Tuning a minibinder against a hydrogenase maturation protease

The starting design is a 70-residue minibinder set against a hydrogenase maturation protease from Desulfurococcus. Every structure and binding change here is a computational prediction, not an observation.

Target sequence: MPPGSDTRVFSKRELIEVLANLIGEDTVIAGVGSPLRMDDRAGLVFCDKLLAKGFKCIKCEYGLENCINEIRESGAVRLVVVDAVLYEGAEPGEIVVASGDALAEKYSLATTHTLPVKTVLRILGETGVREVYVVGIAPKQLGYGLEVSDKVAESVEKLVEAFTSVLAGKQGRSSGERGDDA

Starting binder: SVKEMLKAIAEYLKIKKGIDIQSMEIEKAEEDGKKVIKDIKINGKPLKDILGEFFFEEVKNDPDFLEYLQ

The binder faces a patch made mostly of target loops. On its first helix, Met5 and Ala8 lie against target Tyr144, Ala8 and Ile9 against target Leu36, and Glu11 against target Leu146. Binder Tyr12 rests on target Pro35, Leu36 and Leu146 and hydrogen-bonds to target Glu61, while binder Lys16 sits near the similarly charged target Lys59.

On the binder's third helix, Phe54 meets target Asn66, Phe55 covers target Pro35, Leu36 and Tyr62, and Glu58 leans on that same tyrosine. From a loop, binder Asp62 hydrogen-bonds to target Tyr144.

Each candidate adds one mutation to the reference, the best design so far, and is compared with it. Mutations always name binder residues.

Problem: Binder Glu4, on the first helix, only grazes target Tyr144. Does Glu4Asp loosen the binder's hold?

Solution: No, the predicted hold is about the same, and the reference stays. Aspartate keeps the charge and the glancing contact, so the lost length probably matters little.

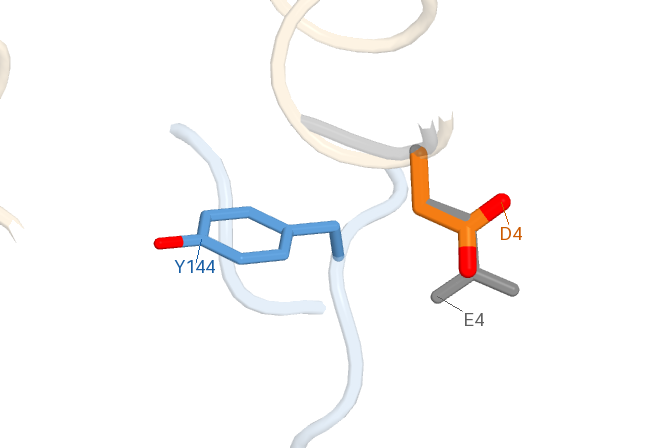
Glu4Asp beside target Tyr144, with the old side chain gray, the new one orange and target residues blue. Each close-up shows one of several predicted models, with close polar atoms joined by dashes; the discussion ignores those that don't recur across predictions.

Problem: Binder Val59, on the third helix, brushes target Leu36. Suppose Val59Ala were present. Would this be a poorer binder?

Solution: Yes, a far poorer one in the prediction, with no reliable bound arrangement. So light a contact hardly explains this, though valine may also support the binder's own packing.

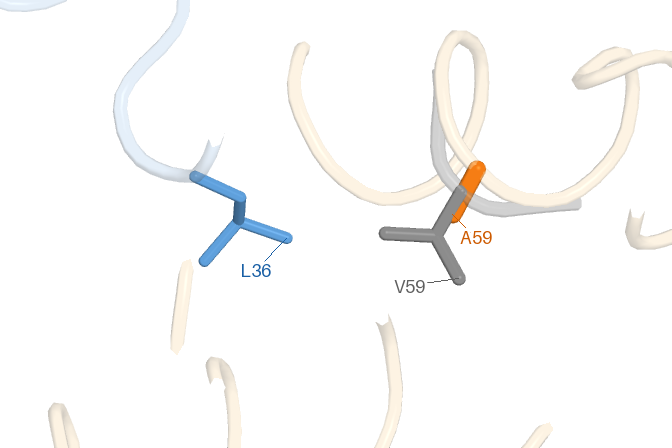
Val59Ala near target Leu36, with the variant overlaid on the earlier design's pose.

Problem: Binder Phe55 covers target Pro35, Leu36 and Tyr62. Good or bad for binding: Phe55Leu?

Solution: Very bad, as modelled. Leucine reaches the same residues, and binder Phe54 and Glu58 gain contacts with target Tyr62, the glutamate also pairing with target Arg37. But binder Ala8 and Ile9 both come away from target Leu36, suggesting that the first helix sits less well.

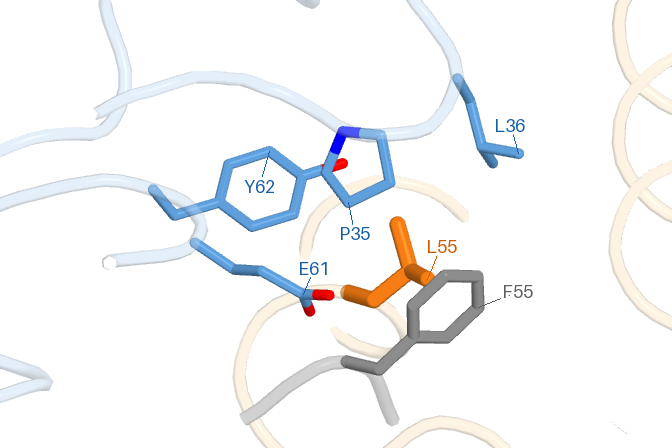
Phe55Leu among target Pro35, Leu36, Glu61 and Tyr62.

Problem: What would you expect from Phe55Tyr, which adds a hydroxyl to the ring lying on target Pro35, Leu36 and Tyr62?

Solution: Expect weaker binding, probably. Tyrosine keeps those partners and hydrogen-bonds to target Glu61. The surrounding contacts shift as they do with leucine, including the loss of binder Ala8 and Ile9 from target Leu36, which may outweigh the new bond.

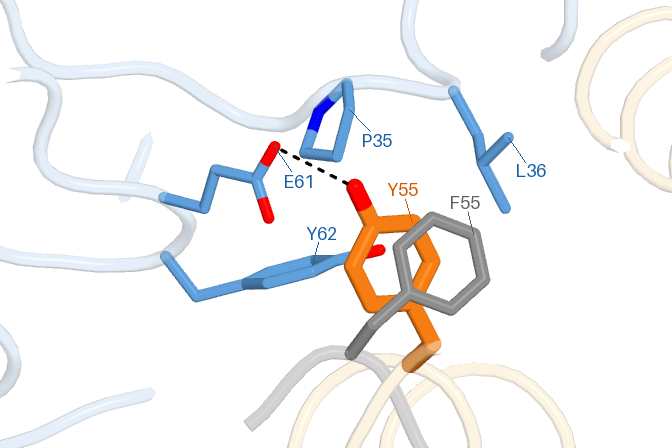
Phe55Tyr with target Pro35, Leu36, Glu61 and Tyr62.

Problem: Phe55Val puts a small, branched side chain in place of the ring on target Pro35, Leu36 and Tyr62. Does it reduce the hold?

Solution: No, the predicted hold becomes firmer, and this candidate becomes the reference. Valine touches the same residues. Binder Lys16 gains a salt bridge to target Asp48, binder Glu58 gains one to target Arg37, and binder Phe54 reaches target Tyr62. Binder Ile9 eases off target Leu36 and binder Tyr12 loses its hydrogen bond, but Ala8 is not pulled away as it is with leucine or tyrosine. A compact side chain may let both helices settle better.

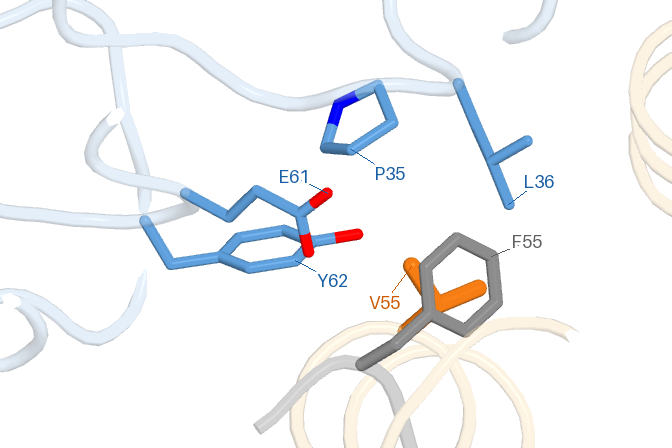
Phe55Val alongside target Pro35, Leu36, Glu61 and Tyr62.

Problem: Binder Phe54 now lies against target Tyr62 and Asn66. Would Phe54Asp make a poorer binder?

Solution: No, it is predicted to be about as good, and the reference is unchanged. Aspartate still touches target Tyr62 and hydrogen-bonds to target Asn66. Binder Tyr12 bonds to target Glu61 again, binder Lys16 switches from target Asp48 to Glu61, and binder Val55 leaves target Pro35. The gains and losses appear to cancel.

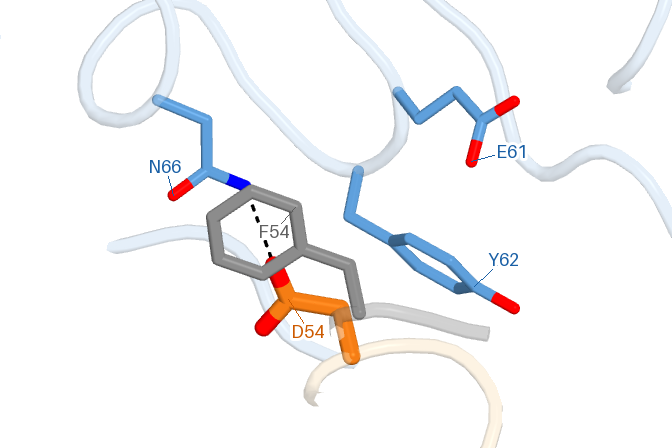
Phe54Asp near target Glu61, Tyr62 and Asn66.

Problem: Binder Asp62, in a loop, rests against target Tyr144 and hydrogen-bonds to it. Is Asp62Ser good or bad for binding?

Solution: Bad, by a large predicted margin. Serine loses the hydrogen bond and scarcely reaches the tyrosine. It is probably too short for the job, and it also gives up the negative charge.

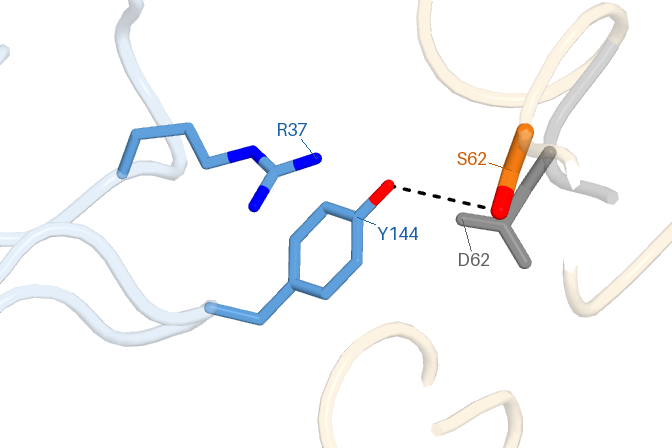
Asp62Ser with target Arg37 and Tyr144.

Problem: Binder Glu4 still only skims target Tyr144. What would you expect from Glu4Asp now that Val55 is in place?

Solution: Expect roughly unchanged binding again, so the reference keeps Glu4. Aspartate makes the same faint contact, as suits a position on the fringe of the interface.

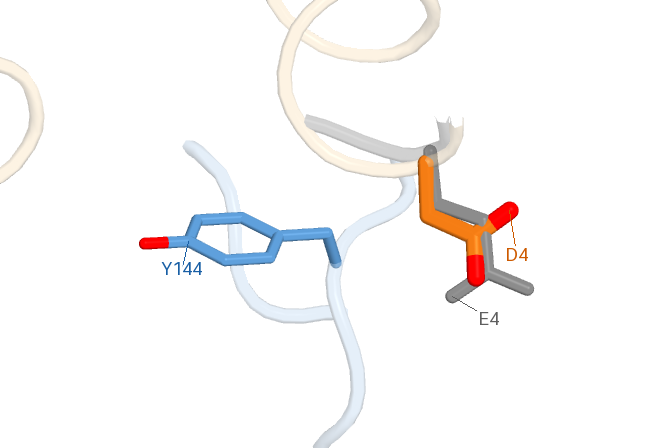
Glu4Asp next to target Tyr144.

Problem: Binder Ala8, on the first helix, sits against target Tyr144. Does Ala8Arg weaken the hold?

Solution: Yes, the predicted hold is greatly reduced, and no dependable pose emerges. A long, charged side chain probably cannot fit where a methyl group meets the target.

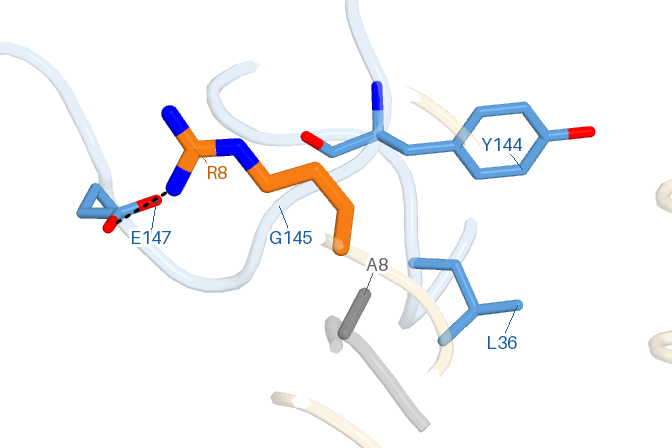
Ala8Arg with target Leu36, Tyr144, Gly145 and Glu147.

Problem: Suppose Ala8Tyr placed an aromatic ring where that alanine meets target Tyr144. Would the binder be poorer?

Solution: Yes, much poorer in the model, again without a trustworthy pose. Aromatic rings can stack well, but they need room. Since arginine and tyrosine fare alike despite their different chemistry, size is the likely obstacle.

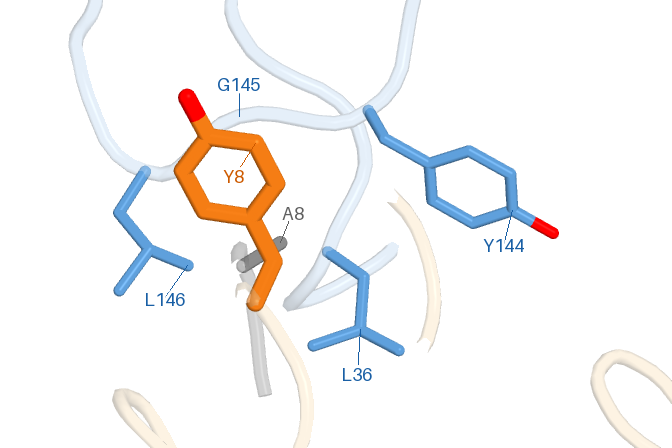
Ala8Tyr with target Leu36, Tyr144, Gly145 and Leu146.

Problem: Asp62Asn keeps the shape of the side chain that bonds to target Tyr144 but removes its charge. Good or bad?

Solution: Bad in the prediction, though milder than serine. Asparagine keeps the hydrogen bond, and binder Glu58 adds one to the same tyrosine, but the snug contact at position 62 is gone. A charged carboxylate may be the better partner for the tyrosine's hydroxyl.

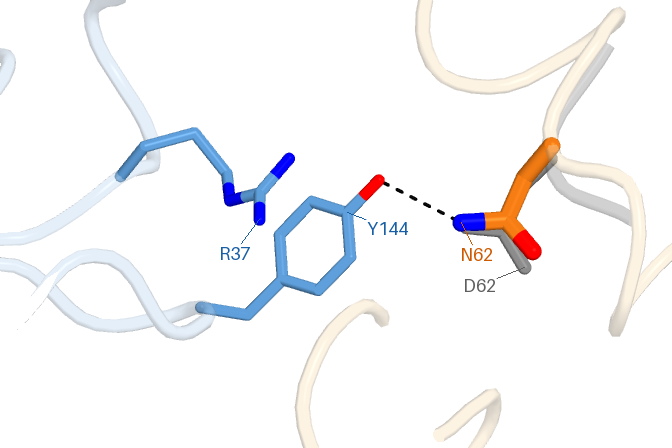
Asp62Asn near target Arg37 and Tyr144.

Problem: Binder Glu58 forms a salt bridge with target Arg37, and both leans on and hydrogen-bonds to target Tyr62. What would you expect from Glu58Arg?

Solution: Expect far weaker binding, with the model unable to place the binder reliably. Reversing the charge presumably turns attraction to target Arg37 into repulsion.

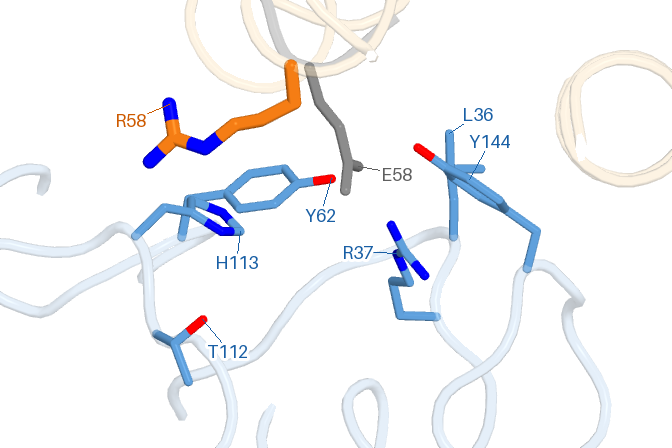
Glu58Arg amid target Leu36, Arg37, Tyr62, Thr112, His113 and Tyr144.

Problem: Binder Glu11, within the first helix, lies along target Leu146. Does Glu11Pro reduce the hold?

Solution: Yes, the predicted hold drops sharply, and the bound arrangement is uncertain. Proline lacks the backbone hydrogen that a helix needs, so it may distort the stretch carrying binder Ala8 and Tyr12.

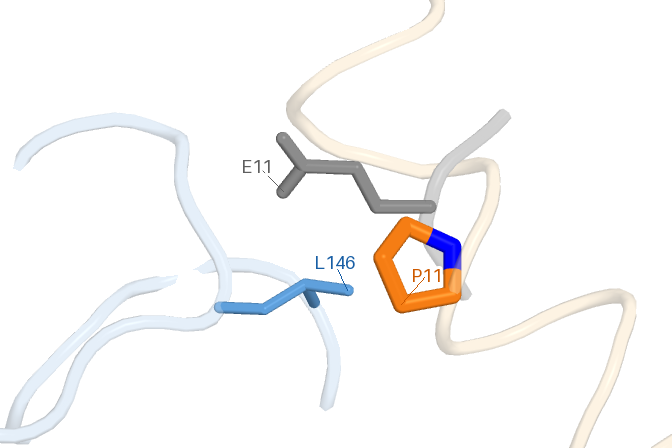
Glu11Pro beside target Leu146.

Problem: Suppose Asp62Lys replaced the acid that bonds to target Tyr144. Would that make a poorer binder?

Solution: Yes, a far poorer one as computed, with no convincing pose. Lysine cannot accept the hydrogen bond, and it would bring positive charge toward target Arg37. Together with serine and asparagine, it suggests that both aspartate's reach and its charge matter.

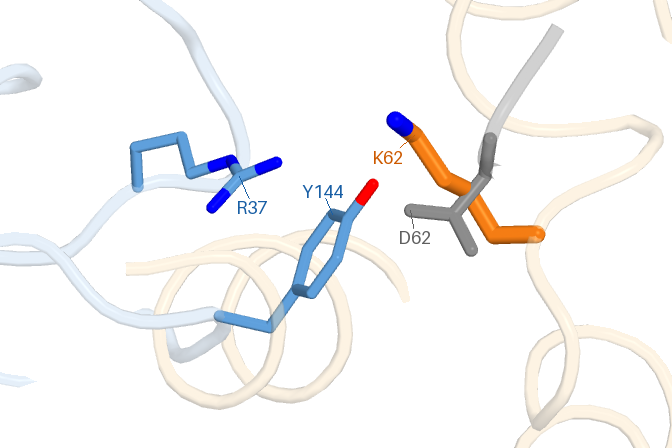
Asp62Lys near target Arg37 and Tyr144, with the variant superimposed on the earlier design's pose.

Problem: Glu11Phe swaps the glutamate lying along target Leu146 for a hydrophobic ring. Good or bad for binding?

Solution: Very bad in the prediction, which finds no settled pose. Phenylalanine looks a natural partner for leucine, and the contacts do not explain the result. Perhaps this spot suits a flexible chain whose polar tip can stay in water.

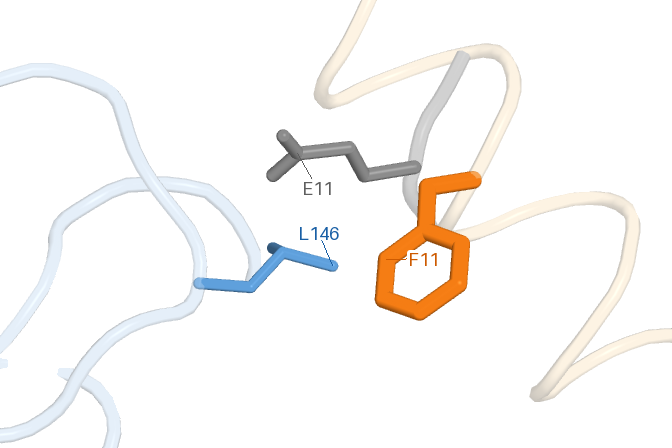
Glu11Phe next to target Leu146.

Problem: Binder Ile9, on the first helix, now only brushes target Leu36. What would you expect from Ile9Val?

Solution: Expect stronger binding, probably. This candidate becomes the reference, carrying Val9 along with Val55. Valine touches the leucine just as lightly, so its own contact offers no explanation. Removing one carbon may ease the packing around it.

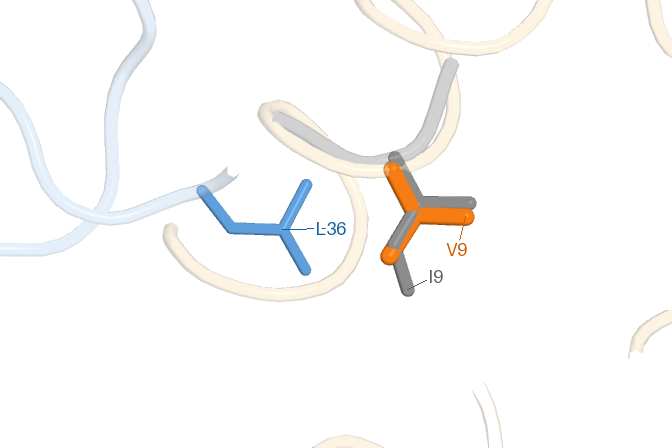
Ile9Val near target Leu36.

Problem: Binder Tyr12 rests on target Pro35, Leu36 and Leu146. Does Tyr12Trp loosen the hold?

Solution: Yes, the predicted hold is reduced. Tryptophan covers the same residues, but binder Lys16 loses its salt bridge to target Asp48. The larger ring may nudge this part of the helix out of place without finding new partners.

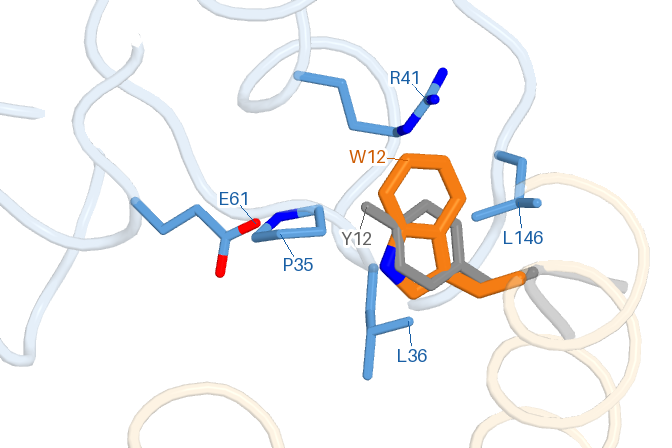
Tyr12Trp among target Pro35, Leu36, Arg41, Glu61 and Leu146.

Problem: Binder Phe54 still lies against target Tyr62 and Asn66. Would Phe54Ile give a poorer binder?

Solution: Yes, a much poorer one in the model. Isoleucine keeps both partners and binder Glu58 reaches target His113, but binder Ala8 loses target Leu36. Since aspartate is tolerated here, losing the ring cannot be the whole story. Isoleucine's branching near the backbone may shift how the binder sits.

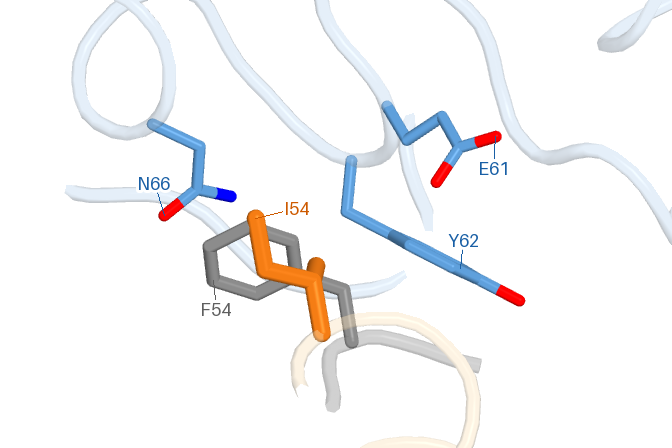
Phe54Ile with target Glu61, Tyr62 and Asn66.

The best design overall carries Phe55Val and Ile9Val. It is predicted to bind far better than the starting design, and its interface is modelled with confidence.

Final binder: SVKEMLKAVAEYLKIKKGIDIQSMEIEKAEEDGKKVIKDIKINGKPLKDILGEFVFEEVKNDPDFLEYLQ

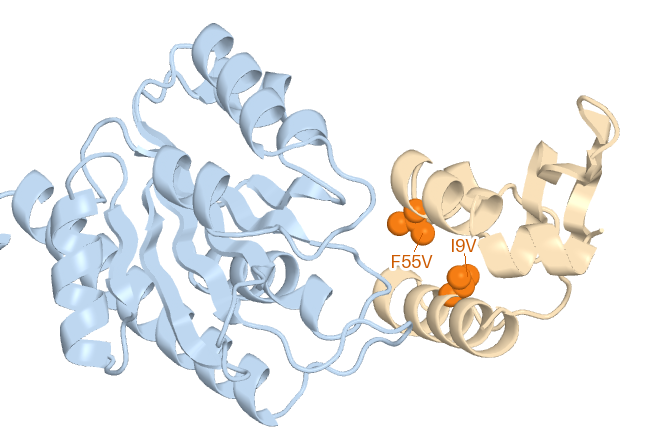
The final complex, with the target pale blue, the binder pale orange and the side chains that differ from the start as orange spheres.

The predictions favor a close, uncrowded fit over the target's nonpolar patch of Pro35, Leu36 and Leu146 and its neighboring Tyr144. In the final model, binder Tyr12 covers the patch, Met5 and Ala8 meet target Tyr144, and Glu11 lies along target Leu146. Position 8 needs to stay small, and position 12 prefers tyrosine to tryptophan. Valine is the best residue tried at binder positions 9, 55 and 59, with Val55 ending up against target Pro35.

Around this center, the predictions favor well-placed charges: binder Glu58 facing target Arg37 and Tyr62, and binder Asp62 bonded to target Tyr144. Binder Lys16 also pairs with target Asp48, although it is never mutated directly. Position 54 accepts phenylalanine or aspartate beside target Tyr62 and Asn66, and position 4 takes either acid.

They argue against bulk at binder position 8, proline or phenylalanine at 11, isoleucine at 54, leucine or tyrosine at 55, alanine at 59, and positive charge at 58 or 62, where even a neutral stand-in for Asp62 falls short.